Reading an Antibody Interface on an ArsR Family Regulator

The most distinctive residue of this binding site is a tyrosine. It sits in a loop of the target, followed at once by two aspartates, so an aromatic ring and a patch of negative charge lie side by side. The target is an ArsR family transcriptional regulator from the bacterium Seleniivibrio, a family best known for DNA-binding proteins, many of which respond to metals. The binder is an antibody Fv, with a heavy chain domain (VH) and a light chain domain (VL). Every structure and outcome below is computed, not measured, and whether any of these designs really binds is unknown.

Target sequence: MTQLDSAVEIIKSIADRNRMRILLMLNKRPMCVCELDAVLGIALSTISAHLKQMRSAGVITSEKDGRWVIYRISDDTSIRTIVSSLSGQLYDDTQVVEDLKMIDGISREECAKK
Starting binder, VH and VL: VH: QVQLKQSDAELVKPGASVKISCKASGYTFTDRLMHWVKQKPEQGLDWIGYINPKSGDTKYNEKFKDKVTLTADKSSSTASMHLNSLTSEDSAVYFCKRNALFTTYWGQGTTLTVSS VL: DILMTQSHKFMSTSVGDRVSITCKASQDLEYNVAWYQQKPGRSPKVLIYSASLRHTGVPDRFTGSGSGTDFTLTISNVQSEDLTDYFCQQQFDPSLTFGVGTKLELK

Modelled complex:
């Protein structure tokens, strides 16, 4: 896979309104699917598909923590640079502000009760 | 093109109230927070607060929360700032501002003079 | 709140000189700082965003640098029109905070 092909896959993986919201939420802290669902309010299968696409492009990684799968932004410098640039342009976007305000009050323990 | 047009300068008496407006054009008014900033002569910039025009939600700098009320009218694409119980300390230039990708937009400023 | 500290309110320079204006943040902002120029009676104009990226039409003599907590605006070959006010703003939290500003004056 060429550098151009990799760059295209990275851009495609975040070129969606909800994937961009996921990206910026994960930039704030690692999250599980149920926490992301508590903010997005879309089908869990759709969130899982978004996460798979972003993970396949190397933008996010996942790990198990007990019964939870926790997603986070990749430690790759190129990815972190892209995410930082997007965050600096979107930090006061009306949807992003609302999303990030909601995640302050959400935990995976609270989400599990639903 | 994006423009933020603010209302004209105001000369008011202590104790009065005033409304400063900011009419937005060239973009979808509900897509960005509208911020308000105070600048006294020869001084820096003080953030007053923002309004989310989509929801009407506001956030205030603590030092302005009892002085200022922010509103937004979606139908006219106009954000407004109401200042109450005016004193000479409120004499300043007031700016509305919004951010965008790779840039920021400022209104031209509204000078408020509170004079005995 | 994120504090933005500009330690020098005034700096003296001469036309043709090189001057550096500093800004320190109270927390790690990565690259999320903007620099503004403000002339008397005018609204601020953005010079630099994302610590080092020049806004369209800003002359090459304006250079931004730094990351994390320490940021610098450098003006090379200072021109007479550059003798005005400069301040930083964090692009990290929607509760906006600004440096107090640095006035660049003729020596």
């Amino acid at each position: 896979m060429t550098q151009l092909d990799s760059a295209v896959e990275i851009i495609k993986s975040i070129a969606d309104r909800n994937r961009m919201r996921i990206l910026l939420m994960l930039n704030k802290r690692p999250m599980c699917v149920c926490e992301l669902d508590a903010v997005l309010g879309i089908a869990l299968s759709t969130i899982s598909a978004h996460l798979k696409q972003m993970r396949s492009a190397g933008v996010i990684t996942s790990e198990k923590d007990g019964r939870w799968v926790i997603y986070r932004i990749s430690d790759d410098t190129s990815i972190r640079t892209i995410v930082s640039s997007l965050s600096g342009q979107l930090y006061d976007d009306t949807q992003v502000v609302e999303d990030l305000k909601m995640i302050d009050g959400i935990s995976r323990e609270e989400c599990a009760k639903k | 093109q994006v423009q933020l047009k603010q209302s004209d300068a105001e000369l008011v008496k202590p104790g009065a109230s005033v409304k400063i407006s900011c009419k937005a054009s060239g973009y979808t008014f509900t897509d960005r927070l509208m911020h308000w900033v105070k600048q006294k002569p020869e001084q820096g910039l003080d953030w007053i607060g923002y309004i989310n025009p989509k929801s009407g939600d506001t956030k205030y700098n603590e030092k302005f929360k009892d002085k200022v009320t922010l509103t937004a009218d979606k139908s006219s694409s106009t954000a407004s700032m109401h200042l109450n119980s005016l004193t000479s300390e409120d004499s300043a230039v007031y700016f509305c501002k919004r951010n965008a990708l790779f840039t920021t937009y400022w209104g031209q400023g509204t000078t408020l003079t509170v004079s005995s | 709140d994120i504090l933005m500290t500009q330690s020098h309110k005034f700096m003296s320079t001469s036309v043709g000189d090189r001057v550096s204006i500093t800004c320190k943040a109270s927390q790690d902002l990565e690259y999320n700082v903007a620099w503004y120029q403000q002339k008397p009676g005018r609204s601020p104009k953005v010079l630099i965003y994302s610590a080092s990226l020049r806004h369209t039409g800003v002359p090459d003599r304006f250079t931004g640098s730094g990351s994390g907590t320490d940021f610098t605006l450098t003006i090379s070959n200072v021109q007479s029109e550059d003798l005005t006010d400069y301040f930083c703003q964090q692009q990290f939290d929607p509760s906006l905070t600004f440096g107090v500003g640095t006035k660049l004056e003729l020596k």

Residues are numbered sequentially along each chain. The tyrosine is Tyr91 of the target, the aspartates are Asp92 and Asp93, and helices on either side supply Ser84, Gln89, Thr94, Val97 and Glu98. In the starting model, VH Arg32 forms a salt bridge with Asp93, VH His35 and VH Asn99 hydrogen-bond to Asp92, and VL Gln89 and VL Gln91 reach Tyr91. Each round changes one or two binder residues in the best design so far, called the parent.

1. The first substitution is VL Q91M, in CDR-L3. In the parent, Gln91 lies against the target's Tyr91. In the event of this change, predicted affinity for the target will probably stay put, and the starting design remains the parent. The modelled Met91 still rests on Tyr91 and also reaches Gly88. The likely reason is that both side chains are long enough to cover the tyrosine, so little is lost in the exchange.

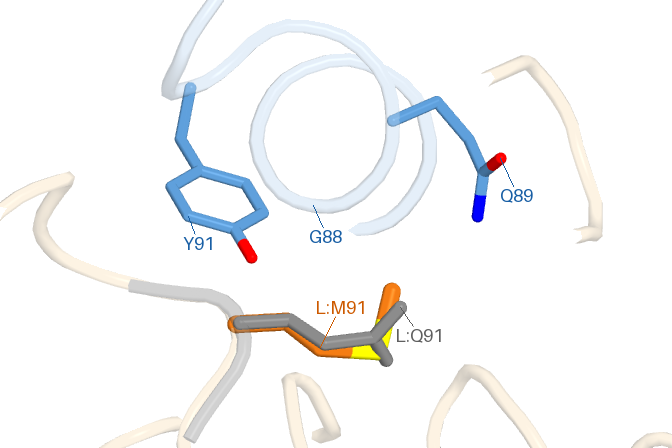
VL Q91M beside Gly88, Gln89 and Tyr91 of the target, with the old side chain in gray, the new one in orange and the target's residues in blue. Throughout, dashed lines are the polar contacts of just the one model drawn; the description keeps to bonds found in a majority of the models.

2. Next comes VL P94Y, also in CDR-L3. Pro94 is a compact residue that packs against the target's Asp92 and Val97. Tagged P94Y, the binder is now predicted to bind the target less readily, and the parent is kept. The model cannot place Tyr94 with confidence, so there are no new contacts to read. Presumably the large ring is hard to accommodate where a small proline fitted.

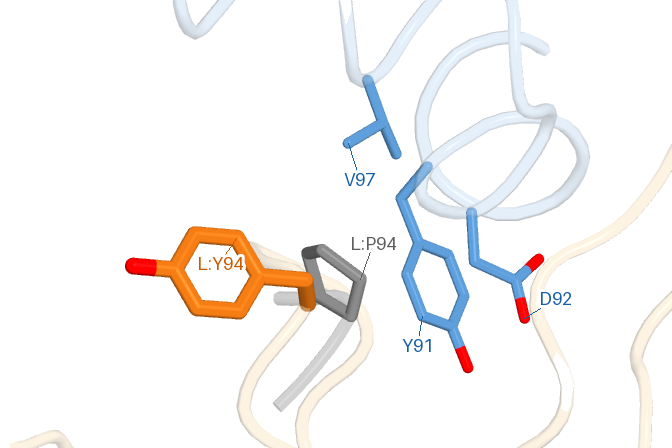
VL P94Y beside Tyr91, Asp92 and Val97 of the target.

3. The third round tries VL F92I. Phe92 is in CDR-L3 and makes only marginal contact with the target's Tyr91. The substitution is predicted to be binding-neutral, and the parent stands. Ile92 touches Tyr91 just as lightly. Elsewhere VH His35 now packs against Asp92, while VL Pro94 lets go of it. A side chain that contributes little can probably be exchanged for another nonpolar one at little cost.

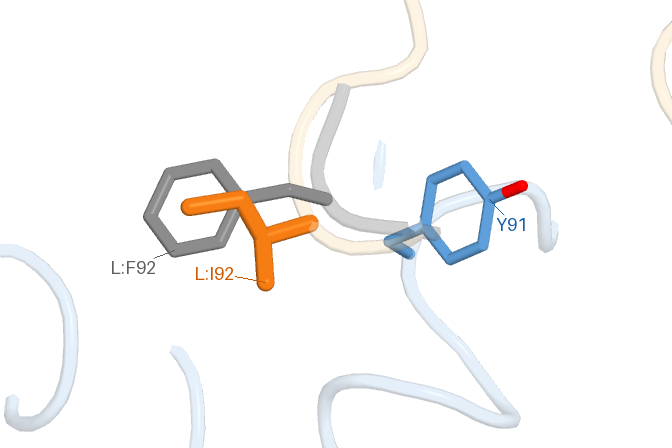
VL F92I beside Tyr91 of the target.

4. Attention moves to CDR-H3 with VH T103E. Thr103 grazes the target's Gln89 and does little else. The predicted affinity class for T103E is unaltered, so the parent does not change. Glu103 has no lasting contact with the target, though VH Arg32 now hydrogen-bonds to the backbone of Gln89. The likely reading is that this position sits at the margin of the interface, where even a new negative charge matters little.

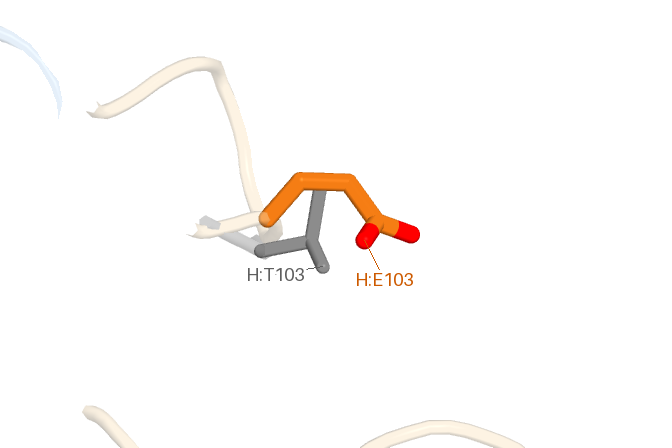
VH T103E, with no target residue close enough to be drawn.

5. VH N99H is a substitution at the heart of CDR-H3. Asn99 hydrogen-bonds to both Tyr91 and Asp92 of the target and packs on the aspartate. Taken alone, the N99H variant may well bind the target as tightly as the parent, by this prediction, and the parent is retained. His99 packs on Tyr91 and Asp92 and hydrogen-bonds to the backbone of Gly88, while VL Pro94 loses its contacts. Histidine is polar like asparagine and also brings a ring, which probably explains why it is tolerated.

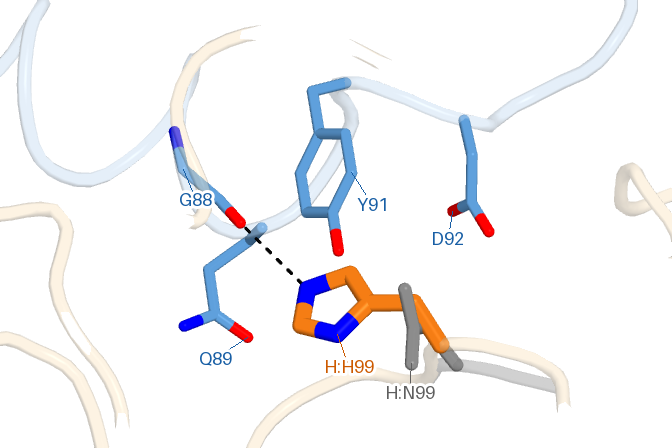
VH N99H beside Gly88, Gln89, Tyr91 and Asp92 of the target.

6. Two substitutions arrive together, VH L101Q + VL P94I. Leu101, in CDR-H3, packs on the target's Gln89, and Pro94 again covers Asp92 and Val97. In the event of this pair, predicted affinity will probably decrease, and the parent stays in place. Neither new side chain is modelled with confidence, so the contacts give no explanation, and the pair cannot show which change does the harm.

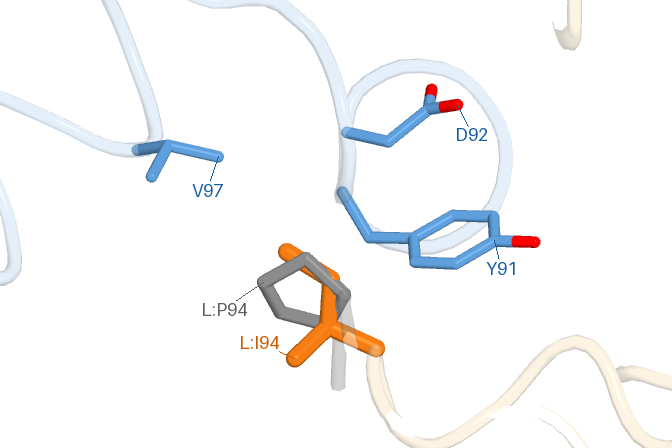
VL P94I beside Tyr91, Asp92 and Val97 of the target.

7. VH L33D places an acid in CDR-H1. Leu33 packs on the target's Asp92 and Thr94. Tagged L33D, the binder is expected to bind the target less readily, and the parent is unchanged. Asp33 has no reliable modelled position. The probable cause is charge, since a negative side chain has been put next to the target's own Asp92 and Asp93.

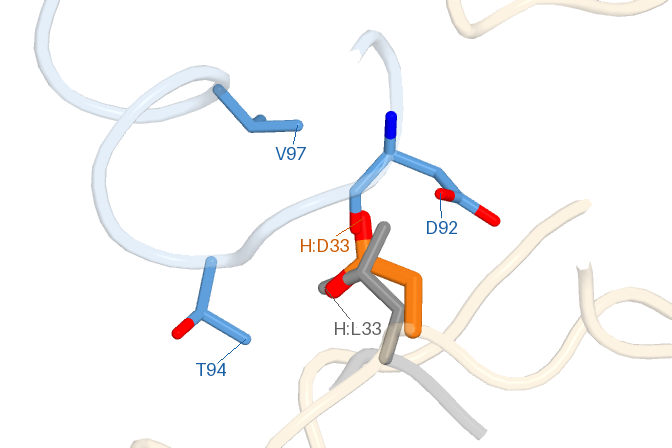
VH L33D beside Asp92, Thr94 and Val97 of the target.

8. Position 33 returns in a pair, VH L33A + VH L101N. As before, Leu33 packs on Asp92 and Thr94, and Leu101 on Gln89. The pair is predicted to be a gain for binding, and both substitutions pass into the new parent. Ala33 keeps a backbone-to-backbone hydrogen bond with Asp92, and Asn101 still packs on Gln89. VH Thr30 and VH Asp31 gain backbone hydrogen bonds to Thr94, but VH His35 loses its bond to Asp92 and VH Asn52 its bond to Glu98. With contacts both won and lost, the model does not say clearly why the pair helps, or which half matters more.

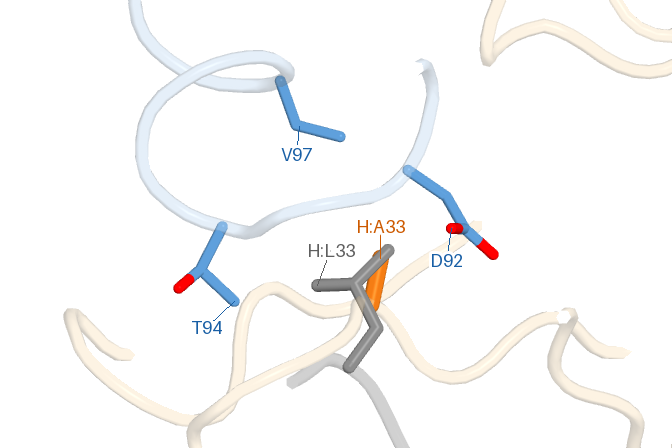
VH L33A beside Asp92, Thr94 and Val97 of the target.

9. The new parent is tested with VH A33S + VH N99L. Ala33 contributes its backbone bond to Asp92, while Asn99 hydrogen-bonds to Tyr91 and packs on both Tyr91 and Asp92. The predicted affinity class for the pair is badly compromised, a large loss, and the parent holds. Neither new residue is confidently placed. Leucine cannot form the side-chain hydrogen bond that asparagine made, which is a likely contributor, though the share due to Ser33 remains unknown.

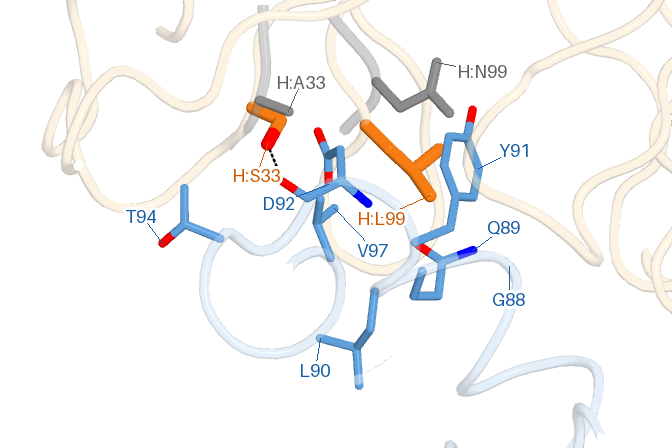
VH A33S and VH N99L beside Gly88, Gln89, Leu90, Tyr91, Asp92, Thr94 and Val97 of the target.

10. In CDR-L1 the substitution is VL Y31L. Tyr31 reaches the target's Ser84 through a hydrogen bond from its backbone. Taken alone, the Y31L variant may well bind the target as tightly as the parent, according to the prediction, and the parent remains. Leu31 makes the same backbone bond to Ser84. Because the contact does not come from the side chain, changing the side chain probably disturbs little.

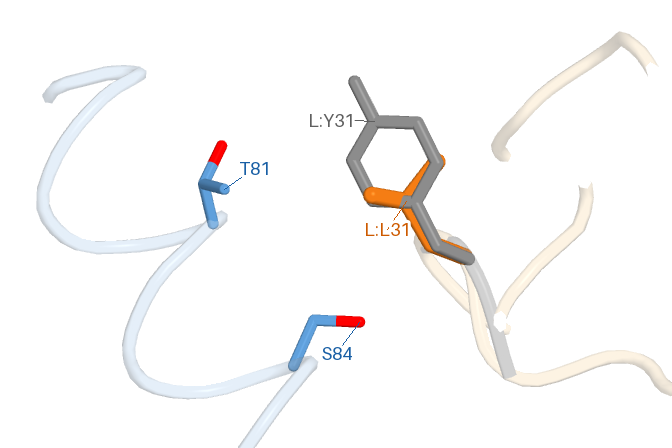
VL Y31L beside Thr81 and Ser84 of the target.

11. VH K54E reverses a charge in CDR-H2. Lys54 packs on the target's Thr94 but also lies close to Arg17, a residue of like charge. In the event of K54E, predicted affinity will probably decrease, and the parent is kept. Glu54 only brushes Thr94. The like charge near Arg17 might have suggested the opposite result, but the lost packing on Thr94 probably counts for more.

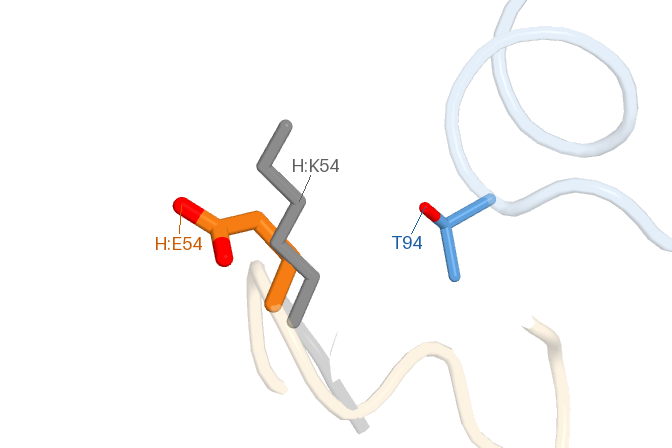
VH K54E beside Thr94 of the target.

12. The next pair is VH P53Q + VL Q89M. Pro53, in CDR-H2, has a faint contact with the target's Thr94, and VL Gln89 hydrogen-bonds to Tyr91. Tagged with both changes, the binder is predicted to bind the target as before, and the parent does not move. Gln53 touches Thr94 as faintly as proline did. Met89 gives up the hydrogen bond and only skims Tyr91, while VH Arg32 now packs on Asp93. That new contact may offset the lost bond, though the pair cannot prove it.

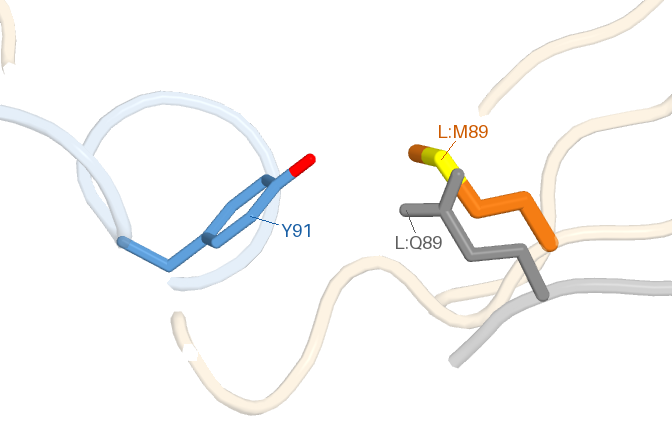
VL Q89M beside Tyr91 of the target.

13. VH A100K introduces a long, positively charged side chain in CDR-H3. Ala100 has no steady contact with the target. The substitution is predicted to be a gain for binding, and a large one, so Lys100 joins the parent. Yet Lys100 has no steady contact either. Around it, VH His35 regains its hydrogen bond to Asp92 and VH Phe102 packs on Gly88, while backbone bonds from VH Asn99 and VL Tyr31 disappear. These shifts do not account for so large an effect. A positive charge in the general neighborhood of Asp92 and Asp93 may help, but that is only an inference.

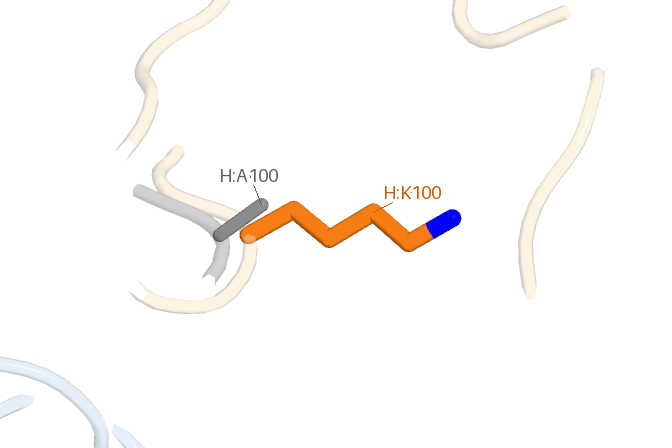
VH A100K, with no target residue close enough to be drawn.

14. The light chain takes two substitutions, VL N32F + VL P94I. Asn32, in CDR-L1, hydrogen-bonds to both the side chain and the backbone of the target's Ser84. Pro94 now packs on Tyr91, Val97 and Leu100. The predicted affinity class for the pair is severely compromised, and the parent survives. Neither new side chain has a trustworthy position. Phenylalanine's side chain cannot replace asparagine's hydrogen bonds, a probable part of the loss, but the effect of Ile94 is not separated from it.

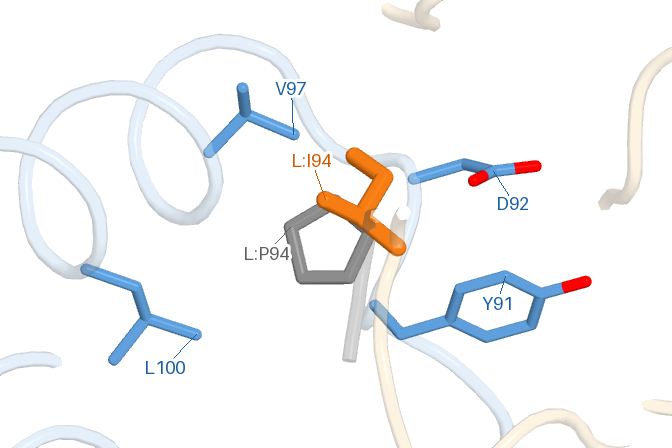
VL P94I beside Tyr91, Asp92, Val97 and Leu100 of the target.

15. VH N101Q + VL L96I makes two modest changes of shape. Asn101 lightly touches Gly88 and Gln89 of the target, and Leu96, in CDR-L3, lightly touches Tyr91. Taken together, the two may well bind the target much less tightly than the parent, the prediction says, and the parent stays. Gln101 keeps only the faint contact with Gly88, whereas Ile96 packs on Tyr91 better than leucine did, as does VH Asn99. The contacts therefore do not explain the size of the fall, and the pair leaves the blame undivided.

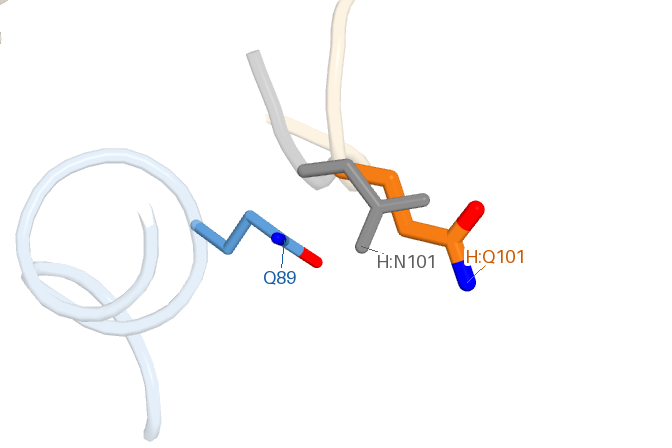
VH N101Q beside Gln89 of the target.

16. VH R32A + VH F102H removes a charge and exchanges one ring for another. Arg32 forms a salt bridge with the target's Asp92 and hydrogen-bonds to the backbone of Gln89, and Phe102 packs on Ser85, Gly88 and Gln89. In the event of both changes, predicted affinity will probably stay put, and so does the parent. Ala32 merely touches Asp92 and Thr94. His102 still packs on Gln89 and adds a hydrogen bond to it, which may compensate for the missing arginine, although the pair cannot confirm this.

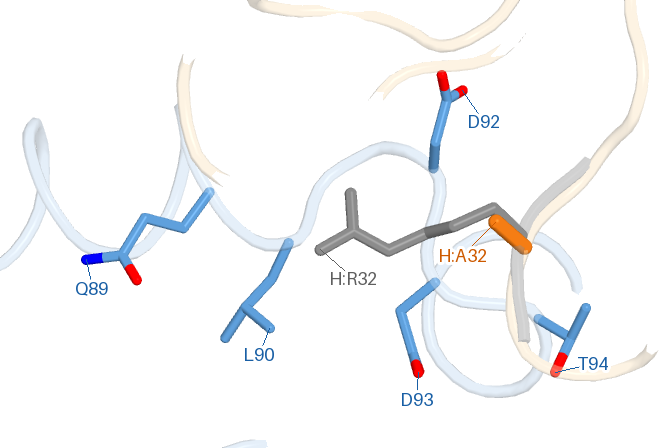
VH R32A beside Gln89, Leu90, Asp92, Asp93 and Thr94 of the target.

17. VL E30N trades a charged side chain in CDR-L1 for a neutral one. Glu30 forms a salt bridge with the target's Arg80 and packs on Arg80 and Ser84. Tagged E30N, the binder is now predicted to bind the target more readily, and Asn30 enters the parent. Its side chain hydrogen-bonds to the backbone of Arg80 and keeps both packing contacts, while VL Tyr31 and VL Asn32 now pack on Ser84. The shorter, still polar side chain probably lets the loop settle more closely, which would outweigh the lost salt bridge.

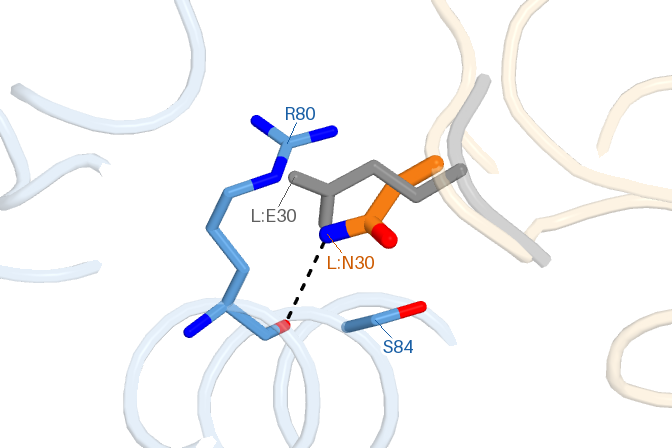
VL E30N beside Arg80 and Ser84 of the target.

The best design overall is therefore the starting antibody carrying VH L33A + VH A100K + VH L101N + VL E30N. Its predicted binding is far better than that of the start, and its interface is modelled with confidence.

Final binder, VH and VL: VH: QVQLKQSDAELVKPGASVKISCKASGYTFTDRAMHWVKQKPEQGLDWIGYINPKSGDTKYNEKFKDKVTLTADKSSSTASMHLNSLTSEDSAVYFCKRNKNFTTYWGQGTTLTVSS VL: DILMTQSHKFMSTSVGDRVSITCKASQDLNYNVAWYQQKPGRSPKVLIYSASLRHTGVPDRFTGSGSGTDFTLTISNVQSEDLTDYFCQQQFDPSLTFGVGTKLELK

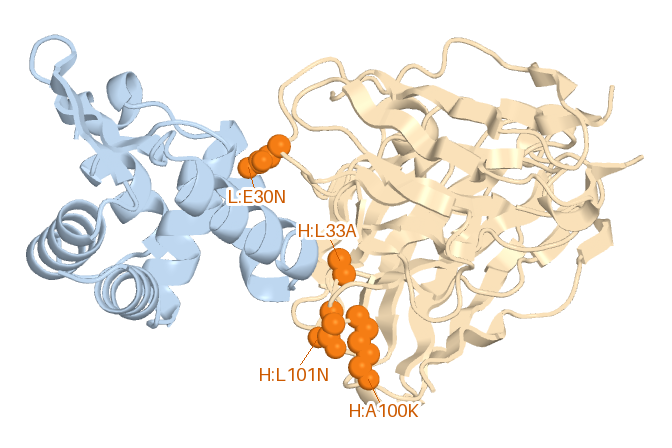
The whole final complex, with the target in pale blue, the binder in pale orange and the side chains that differ from the start as orange spheres.

What the predictions favor can be read position by position. Around Tyr91 and Asp92, VH position 99 wants a polar side chain: asparagine serves, histidine is tolerated, and leucine appears only in a pair that fails badly. VH position 33 seems to favor a small, uncharged residue. Alanine came in with a gain, though alongside Asn101; aspartate alone is harmful beside the target's acids, and serine was tried only in a losing pair. At VH 101, asparagine is the choice to keep, while glutamine occurs only in pairs that lose.

Positive charge suits the heavy chain here. Lys100 brings a large predicted gain without a contact to explain it, and Lys54 is preferred to glutamate. Arg32 bonds with Asp92 in the final model, yet its loss was tolerated when His102 came with it.

On the light chain, position 30 favors a short polar asparagine over glutamate, and Asn32 is best kept for its hydrogen bonds to Ser84, though phenylalanine there was tested only in company. Position 94 favors compact proline: tyrosine alone weakens predicted binding, and isoleucine appears only in losing pairs. Positions 31, 91 and 92 are more forgiving, as is VH 103.

The things to avoid are acids facing Asp92 and Asp93, bulk in place of Pro94, and greasy side chains where Tyr91, Asp92 or Ser84 offers a hydrogen bond.